# Designing a minibinder against an Immunity 63 family protein

The target is an Immunity 63 family protein from Oscillospiraceae.

Target sequence, possibly one domain of the protein: MMNINEVRKLIYKHGEKIGLPYDSKLYPVFSSTGNVFSDGGTIYISNNEYHYVIMERGKENKHYRSLDINDILYPLFEGITFSLASKYELKNRSEKEDPRKLLWSKQLELLGKIDPLFKERCQKEIDSILIIAPYKKCN

Starting binder sequence: MNYLSYQMRVALLNYFLYDDDDENYNKDFTEDDLYKIFDEVEEFLDKDGDLSAEELAELFWEKFEEYKK

Here is the predicted structure of the unmutated complex.
């Protein structure tokens, strides 16, 4: 099991693969105590588990916990790559197509640079969404 | 705990509530209905958390029918 400094280094290593600078606001807080949460994401280790907590407006929104670091890394980097892909889509938007096409294409590209299994997992989620909410026709 | 991804939640909210081009769905549900559906699907995923894309979609469709008037 990794300590919090090893987890932080691993997350920065993945972030480098997609060009994320060390001072990016997209990184979570790494807490050695586990007791202080600001709004946004906090990662800590407790009771032989990795924890990833997302706080919104002073309330806990999500709490991931696992013995496997990849169960923390995936939701973390899905969120990071969604943010990056959203910015990319806004800069490159075509009103002729569903904005999800460009956004998800970029997100999958970024996740694939981090870990092919993260890309595969994200693709499965997109496939589920498209069954429910297919791409729309452009007018 | 298994959560629906952020992108899944955003995509479904936009599709059913916020997309002016989809007249079939934005009148059948409130935003509160969709949040309840998300919670119920997440509870299911905690118990049987390895669904195929089609199985997950079928679960959502069952929940949509339950909340439709």
């Amino acid at each position: 099991m990794m300590n919090i400094n090893e987890v932080r280094k691993l997350i920065y290593k993945h972030g480098e693969k997609i060009g994320l600078p060390y001072d990016s606001k997209l990184y979570p807080v790494f807490s050695s105590t586990g007791n202080v949460f600001s709004d946004g994401g906090t990662i800590y280790i407790s009771n032989n588990e990795y924890h990833y907590v997302i706080m919104e407006r002073g309330k806990e929104n999500k709490h991931y916990r696992s013995l496997d670091i990849n169960d923390i890394l995936y939701p973390l980097f899905e969120g990071i790559t969604f943010s990056l892909a959203s910015k990319y889509e806004l800069k490159n938007r075509s009103e002729k197509e569903d904005p999800r096409k460009l956004l998800w294409s970029k997100q999958l590209e970024l996740l694939g640079k981090i870990d092919p299994l993260f890309k595969e997992r994200c693709q499965k989620e997109i496939d589920s969404i498209l069954i429910i909410a297919p791409y729309k026709k452009c007018n | 705990m298994n959560y629906l991804s952020y992108q899944m939640r955003v995509a479904l909210l936009n599709y059913f509530l916020y997309d002016d081009d989809d007249e079939n769905y934005n009148k059948d549900f409130t935003e509160d209905d969709l949040y309840k559906i998300f919670d119920e699907v997440e509870e299911f995923l905690d118990k049987d958390g390895d669904l195929s894309a089609e199985e997950l979609a079928e679960l959502f469709w069952e929940k949509f029918e339950e909340y439709k008037k």

Every structure and binding outcome here comes from a computed prediction of the interface, not from measurement.

## The first helix and its surroundings

Is the Gln7Gly mutant predicted to bind better or worse than the starting design?

Result: Better, so it becomes the parent, the best design so far and the basis for further edits. In the binder's first helix, Gln7 hydrogen-bonds to target Glu78, Gln107 and Glu125 and lies against Phe82. Glycine gives these up for a backbone hydrogen bond to Glu78.

Binder Ser5 and Tyr6 also gain contacts with target Glu78, and binder Val10 meets target Phe82, while binder Tyr3 leaves target Lys62 and His63. Removing the side chain probably lets the helix settle closer, with its backbone facing the glutamate.

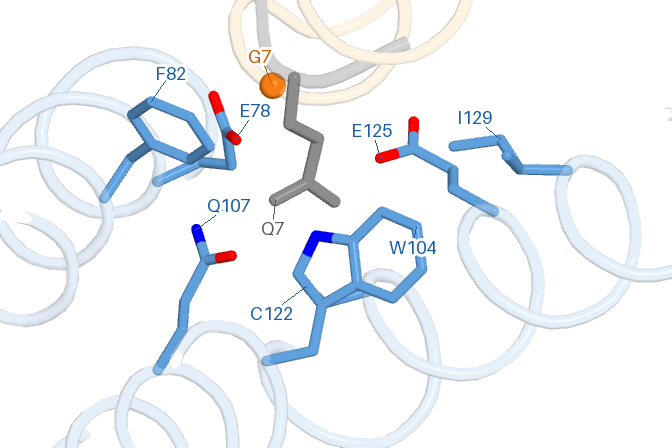
Gln7Gly near target Glu78, Phe82, Gln107 and Glu125, with the old side chain gray, the new residue orange and target residues blue. The close-ups each come from a single predicted structure, whose polar contacts are dashed; the text counts only contacts that most of the models share.

Tyr15Trp: keep or toss, going by predicted binding?

Result: Keep; modelled binding improves, and this is the new parent. Binder Tyr15, late in the first helix, touches only target Ala133. Tryptophan also reaches target Arg100, Pro134 and Lys136, suggesting that its broader ring covers more of this largely loop-built surface.

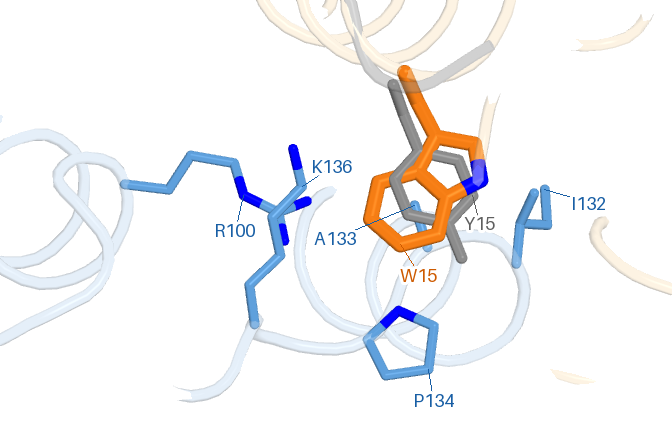
Tyr15Trp beside target Arg100, Ala133, Pro134 and Lys136.

In the model, do Met1Leu, Asp50Asn and Ala57Ile together tighten or loosen the complex?

Result: They loosen the modelled complex greatly, and the parent stays. In the parent, terminal Met1 touches target Glu125, loop residue Asp50 forms a salt bridge with target Lys124, and third-helix Ala57 nestles against target Ile131 and Ile132. The mutant cannot be placed reliably. Crowding by the branched isoleucine and loss of the charge are both plausible causes, but neither is isolated.

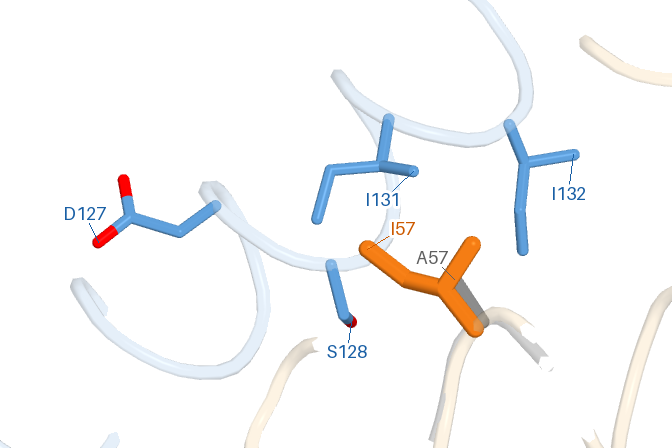
Ala57Ile, with the mutant laid onto the earlier design's pose, near target Ser128, Ile131 and Ile132.

Is the mutant carrying Tyr6Trp, Asp19Gln and Glu42Trp expected to bind worse?

Result: Yes, predicted binding is worse, and the edits are dropped. Binder position 6 loses its backbone hydrogen bond to target Glu78 and its packing against Phe82, leaving only glancing contacts. Binder loop residue 19 trades a salt bridge with target Lys136 for a hydrogen bond and packing, and second-helix residue 42 loses its bridge to target Lys62. The whole binder also shifts, so no single edit can be blamed.

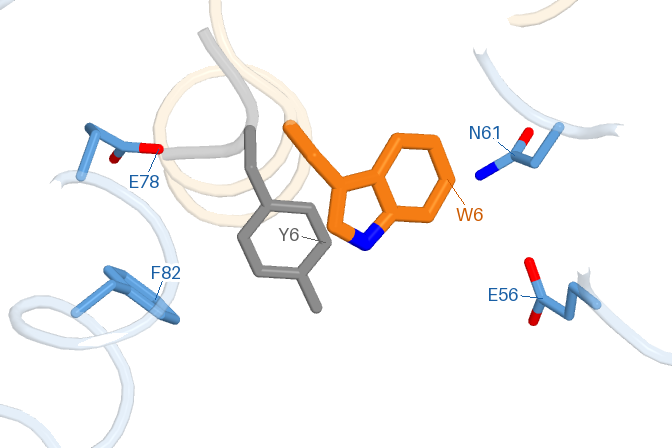
Tyr6Trp with target Glu56, Asn61, Glu78 and Phe82.

Is the Tyr6His mutant a weaker or stronger partner for the target?

Result: Apparently neither, by prediction, so the parent stays. Histidine preserves both the backbone hydrogen bond to target Glu78 and the contact with Phe82. A smaller aromatic ring seems sufficient at the start of this helix.

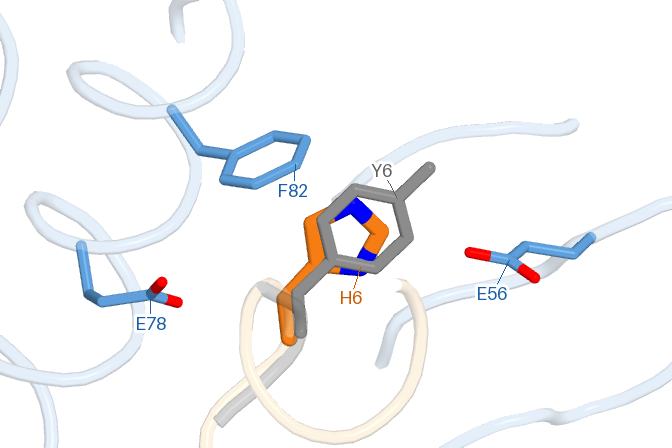
Tyr6His with target Glu56, Glu78 and Phe82.

If we introduce Tyr3Arg, should we expect the binder to improve?

Result: No, expect a decline; the parent keeps tyrosine. From the binder's opening loop, Tyr3 rests against Tyr64 on a target strand. Arginine only grazes target Glu125, and binder Met8 loses its contact with that residue. The aromatic pairing may anchor the loop in a way a flexible, charged chain cannot.

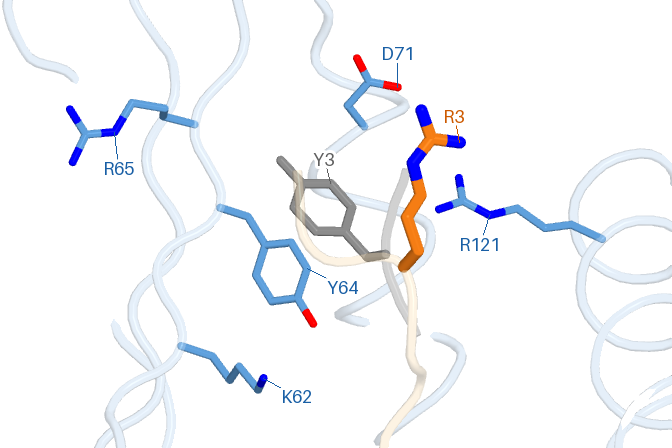
Tyr3Arg near target Lys62, Tyr64, Arg65 and Asp71.

## The target helix around Ser128 and Ile132

Before ordering a mutant with Met8Phe, Leu12Met and Trp15Tyr, should we expect better or worse binding?

Result: Better; predicted binding improves, and all three first-helix edits enter the parent. Binder Phe8 keeps methionine's contact with target Ile129 but not Glu125, while binder Met12 touches target Ile129 as well as Ile132. Binder Tyr15 retreats to target Ala133 alone. Elsewhere, binder Ser5 gains a backbone hydrogen bond to target Glu125, and binder Ala11 leaves target Trp104. Better hydrophobic packing may outweigh losing the previously helpful tryptophan, though this mutant cannot separate the effects.

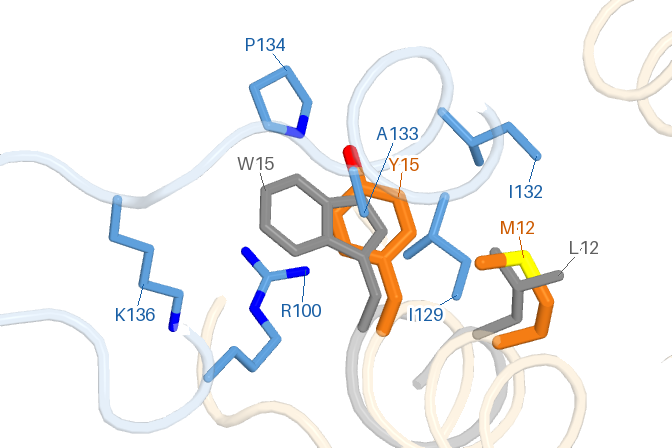
Trp15Tyr and Leu12Met beside target Ile129, Ile132, Ala133 and Pro134.

Tyr6His, Phe29Ile and Ala53Ser: keep or toss?

Result: Keep; computed binding improves, making this the parent. Binder Ser53, in the third helix, retains alanine's packing against target Asp127 and Ser128 and adds a hydrogen bond to the Lys124 backbone. Binder His6 keeps tyrosine's contacts, and binder loop position 29 has no stable contact either way. Since Tyr6His alone is neutral in an earlier parent, the serine hydroxyl is a plausible but unproven explanation.

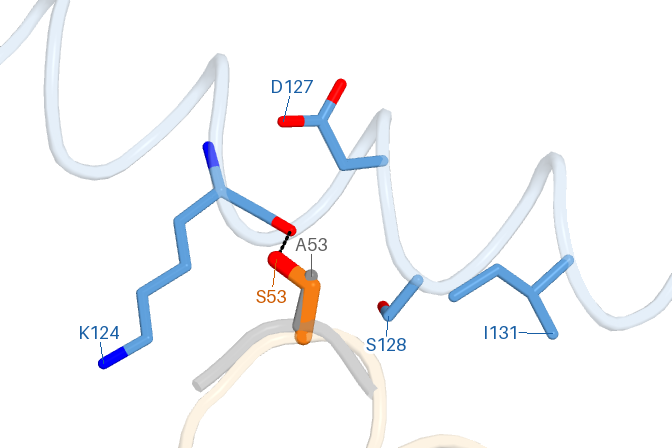
Ala53Ser beside target Lys124, Asp127 and Ser128.

Does the reversal Met12Leu tighten or loosen the modelled complex?

Result: Neither; predicted binding is about the same, and Met12 stays. Leucine still meets target Ile132 but loses Ile129, and binder Phe8 slips off target Ile132. Either hydrophobic side chain appears adequate, suggesting that Leu12Met does not by itself explain the earlier gain.

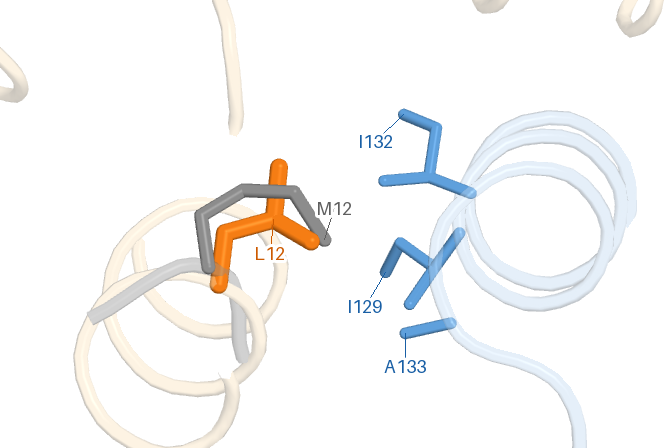
Met12Leu with target Ile129, Ile132 and Ala133.

## The binder's helices and connecting loops

Will the Asp33Val mutant bind the target worse?

Result: No, about equally in the prediction, and the parent stays. Neither side chain makes a lasting target contact from this second-helix position, which probably explains why the charge matters little.

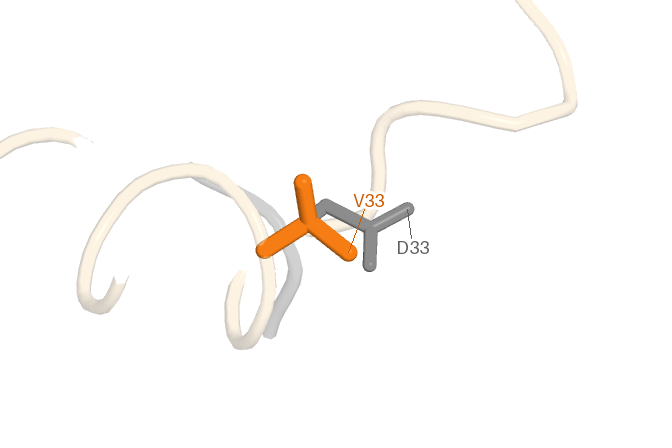
Asp33Val, with no target residue close enough to draw.

Does Asp22Val make the binder a weaker or stronger partner?

Result: Neither, it appears from the model, so Asp22 stays. Valine removes this binder loop residue's salt bridge with target Lys136 and offers no stable contact in return. Loop salt bridges often contribute little because water competes for the charges, as may happen here.

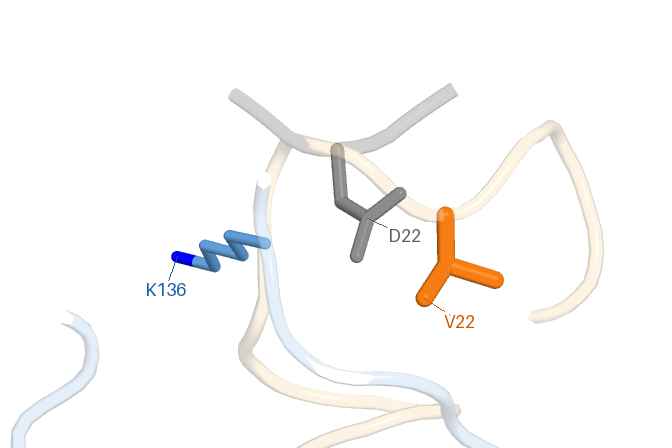
Asp22Val near target Lys136.

Should we expect improvement from Asn2Leu, Val10Met and Phe16Tyr together?

Result: No, expect a steep decline; none is carried forward. In the parent, loop residue Asn2 only brushes target Arg121, while first-helix Val10 and Phe16 sit against target Phe82 and Ile132, respectively. The mutant has no dependable bound arrangement. A longer chain at 10 or a hydroxyl at 16 could disturb close nonpolar packing, but the cause remains unresolved.

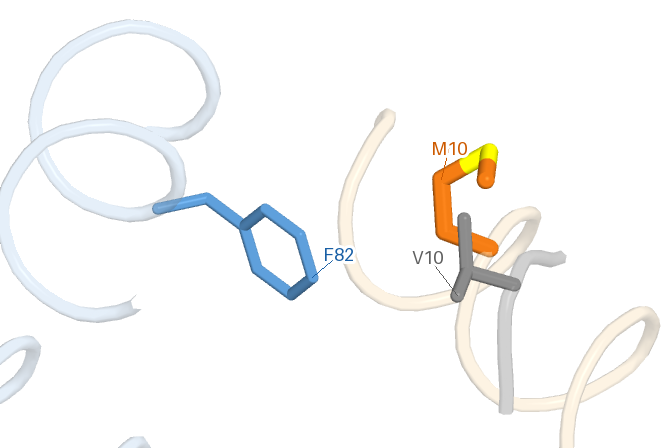
Val10Met with target Phe82.

Would an Asp32Glu mutant bind better or worse than the parent?

Result: Neither; it is predicted to be about the same and is set aside. Both acids lack a stable target contact from the binder's second helix. Binder Asp21 gains a salt bridge with target Lys136, without evident benefit.

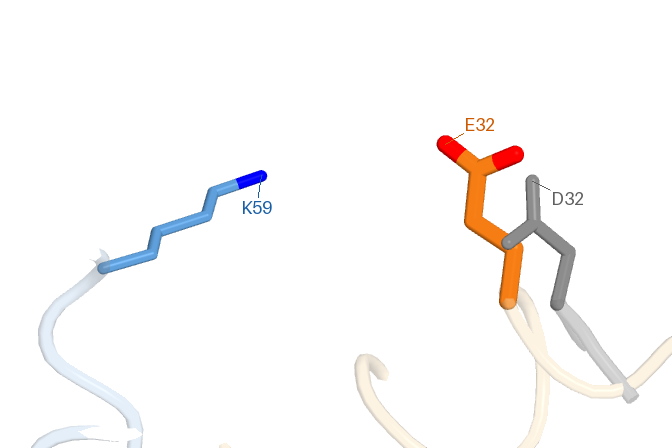
Asp32Glu near target Lys59.

Glu58Gln: keep or toss, as far as binding goes?

Result: Either, since predicted binding is essentially unaffected; the parent retains Glu58. This third-helix position makes no persistent target contact as an acid or an amide, so its charge seems unimportant to the interface.

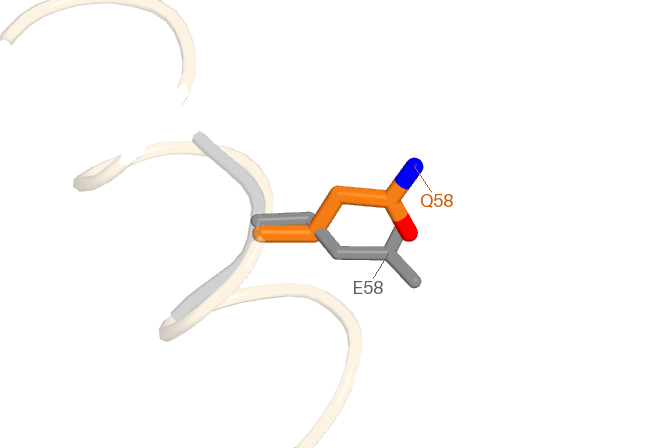
Glu58Gln, with no target residue near enough to show.

Do Met1Gln, Asp21Glu and Tyr67Lys tighten or loosen the computed complex?

Result: Neither; modelled binding hardly changes, and the parent stays. The binder's first residue exchanges packing against target Asp71 for a hydrogen bond to the target's Arg65 backbone, perhaps an even trade. Binder loop residue Glu21 just skims target Lys136, and third-helix position 67 has no stable contact before or after.

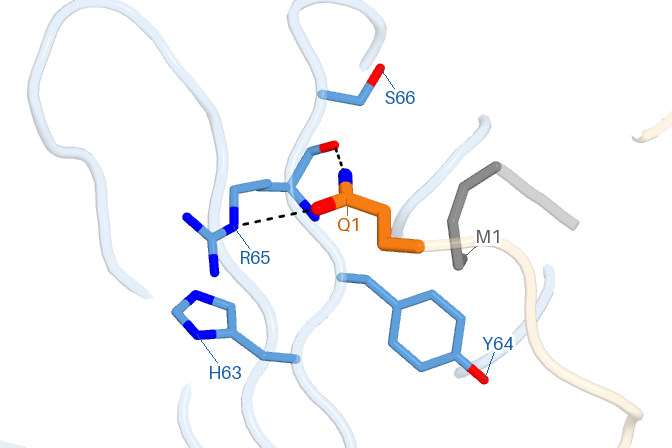
Met1Gln, with the old binder laid onto the new pose, near target Tyr64, Arg65 and Ser66.

Is the Asp19Glu mutant going to bind worse?

Result: No, it is expected to bind about equally, and Asp19 stays. The longer acid in this binder loop keeps the charge but loses the salt bridge to target Lys136. Once again, an individual bridge to this lysine appears dispensable.

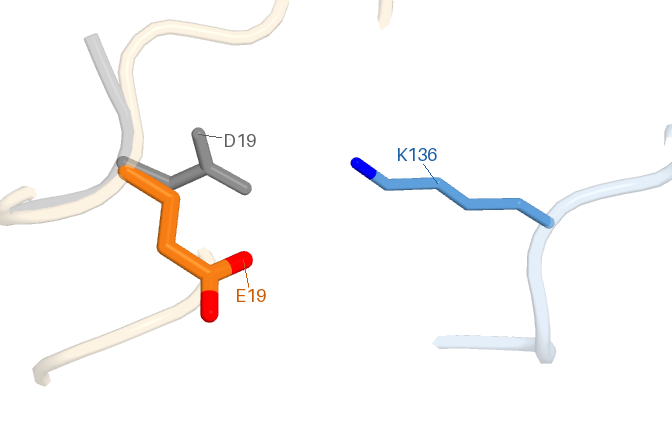
Asp19Glu near target Lys136.

Is the mutant with Tyr15Pro, Ser52Arg and Phe60Met a weaker or stronger partner?

Result: Far weaker, by prediction, so the parent stays. Binder position 15 loses its contact with target Ala133, and binder Phe8 and Phe16 both come away from target Ile132. Binder loop position 52 still grazes target Lys124, and third-helix Met60 touches target Ile132 as phenylalanine does. Proline lacks a backbone amide hydrogen and may distort the first helix, though the other edits could contribute.

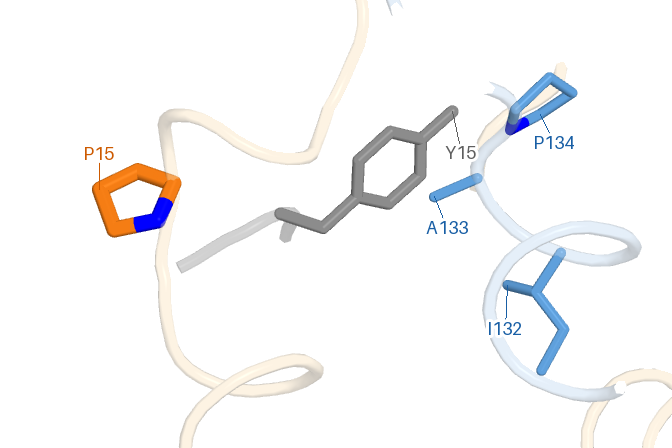
Tyr15Pro beside target Ile132, Ala133 and Pro134.

## The interface as a whole

The best design carries Tyr6His, Gln7Gly, Met8Phe, Leu12Met, Phe29Ile and Ala53Ser. It is predicted to bind far better than the start, with a confidently modelled interface.

Final binder sequence: MNYLSHGFRVAMLNYFLYDDDDENYNKDITEDDLYKIFDEVEEFLDKDGDLSSEELAELFWEKFEEYKK

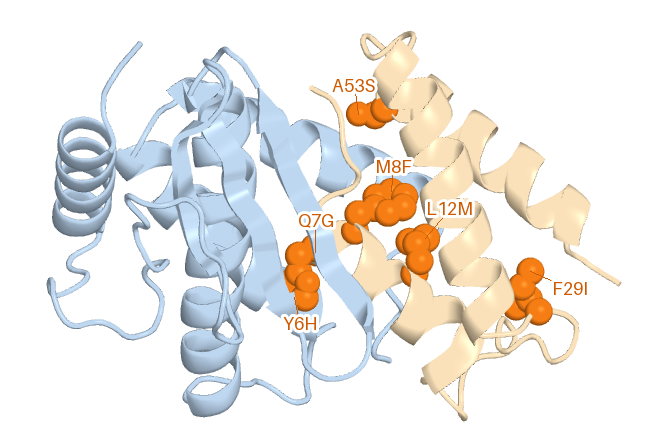
The final complex, with the target pale blue, the binder pale orange and side chains that differ from the start as orange spheres.

Near target Glu78 and Phe82, the predictions favor a close-fitting binder helix, with glycine over glutamine at 7, histidine or tyrosine at 6, and Val10 alongside. They also favor tyrosine over arginine at binder position 3, facing target Tyr64.

Over target Ile129, Ile131 and Ile132, the favored design presents a hydrophobic face: binder Phe8, Ala11, methionine or leucine at 12, Phe16, Ala57, Phe60 and Trp61. Binder position 15 suits an aromatic ring, with tryptophan ahead in the only direct comparison. A small hydrogen-bond donor at binder position 53 may help by reaching the target's Lys124 backbone.

Individual bridges to target Lys136 and the tested edits at binder positions 32, 33 and 58 make little predicted difference. The predictions argue against proline at binder position 15 and added bulk at 6, 10, 16, 42 or 57, although each of these warnings comes from a mutant with several edits.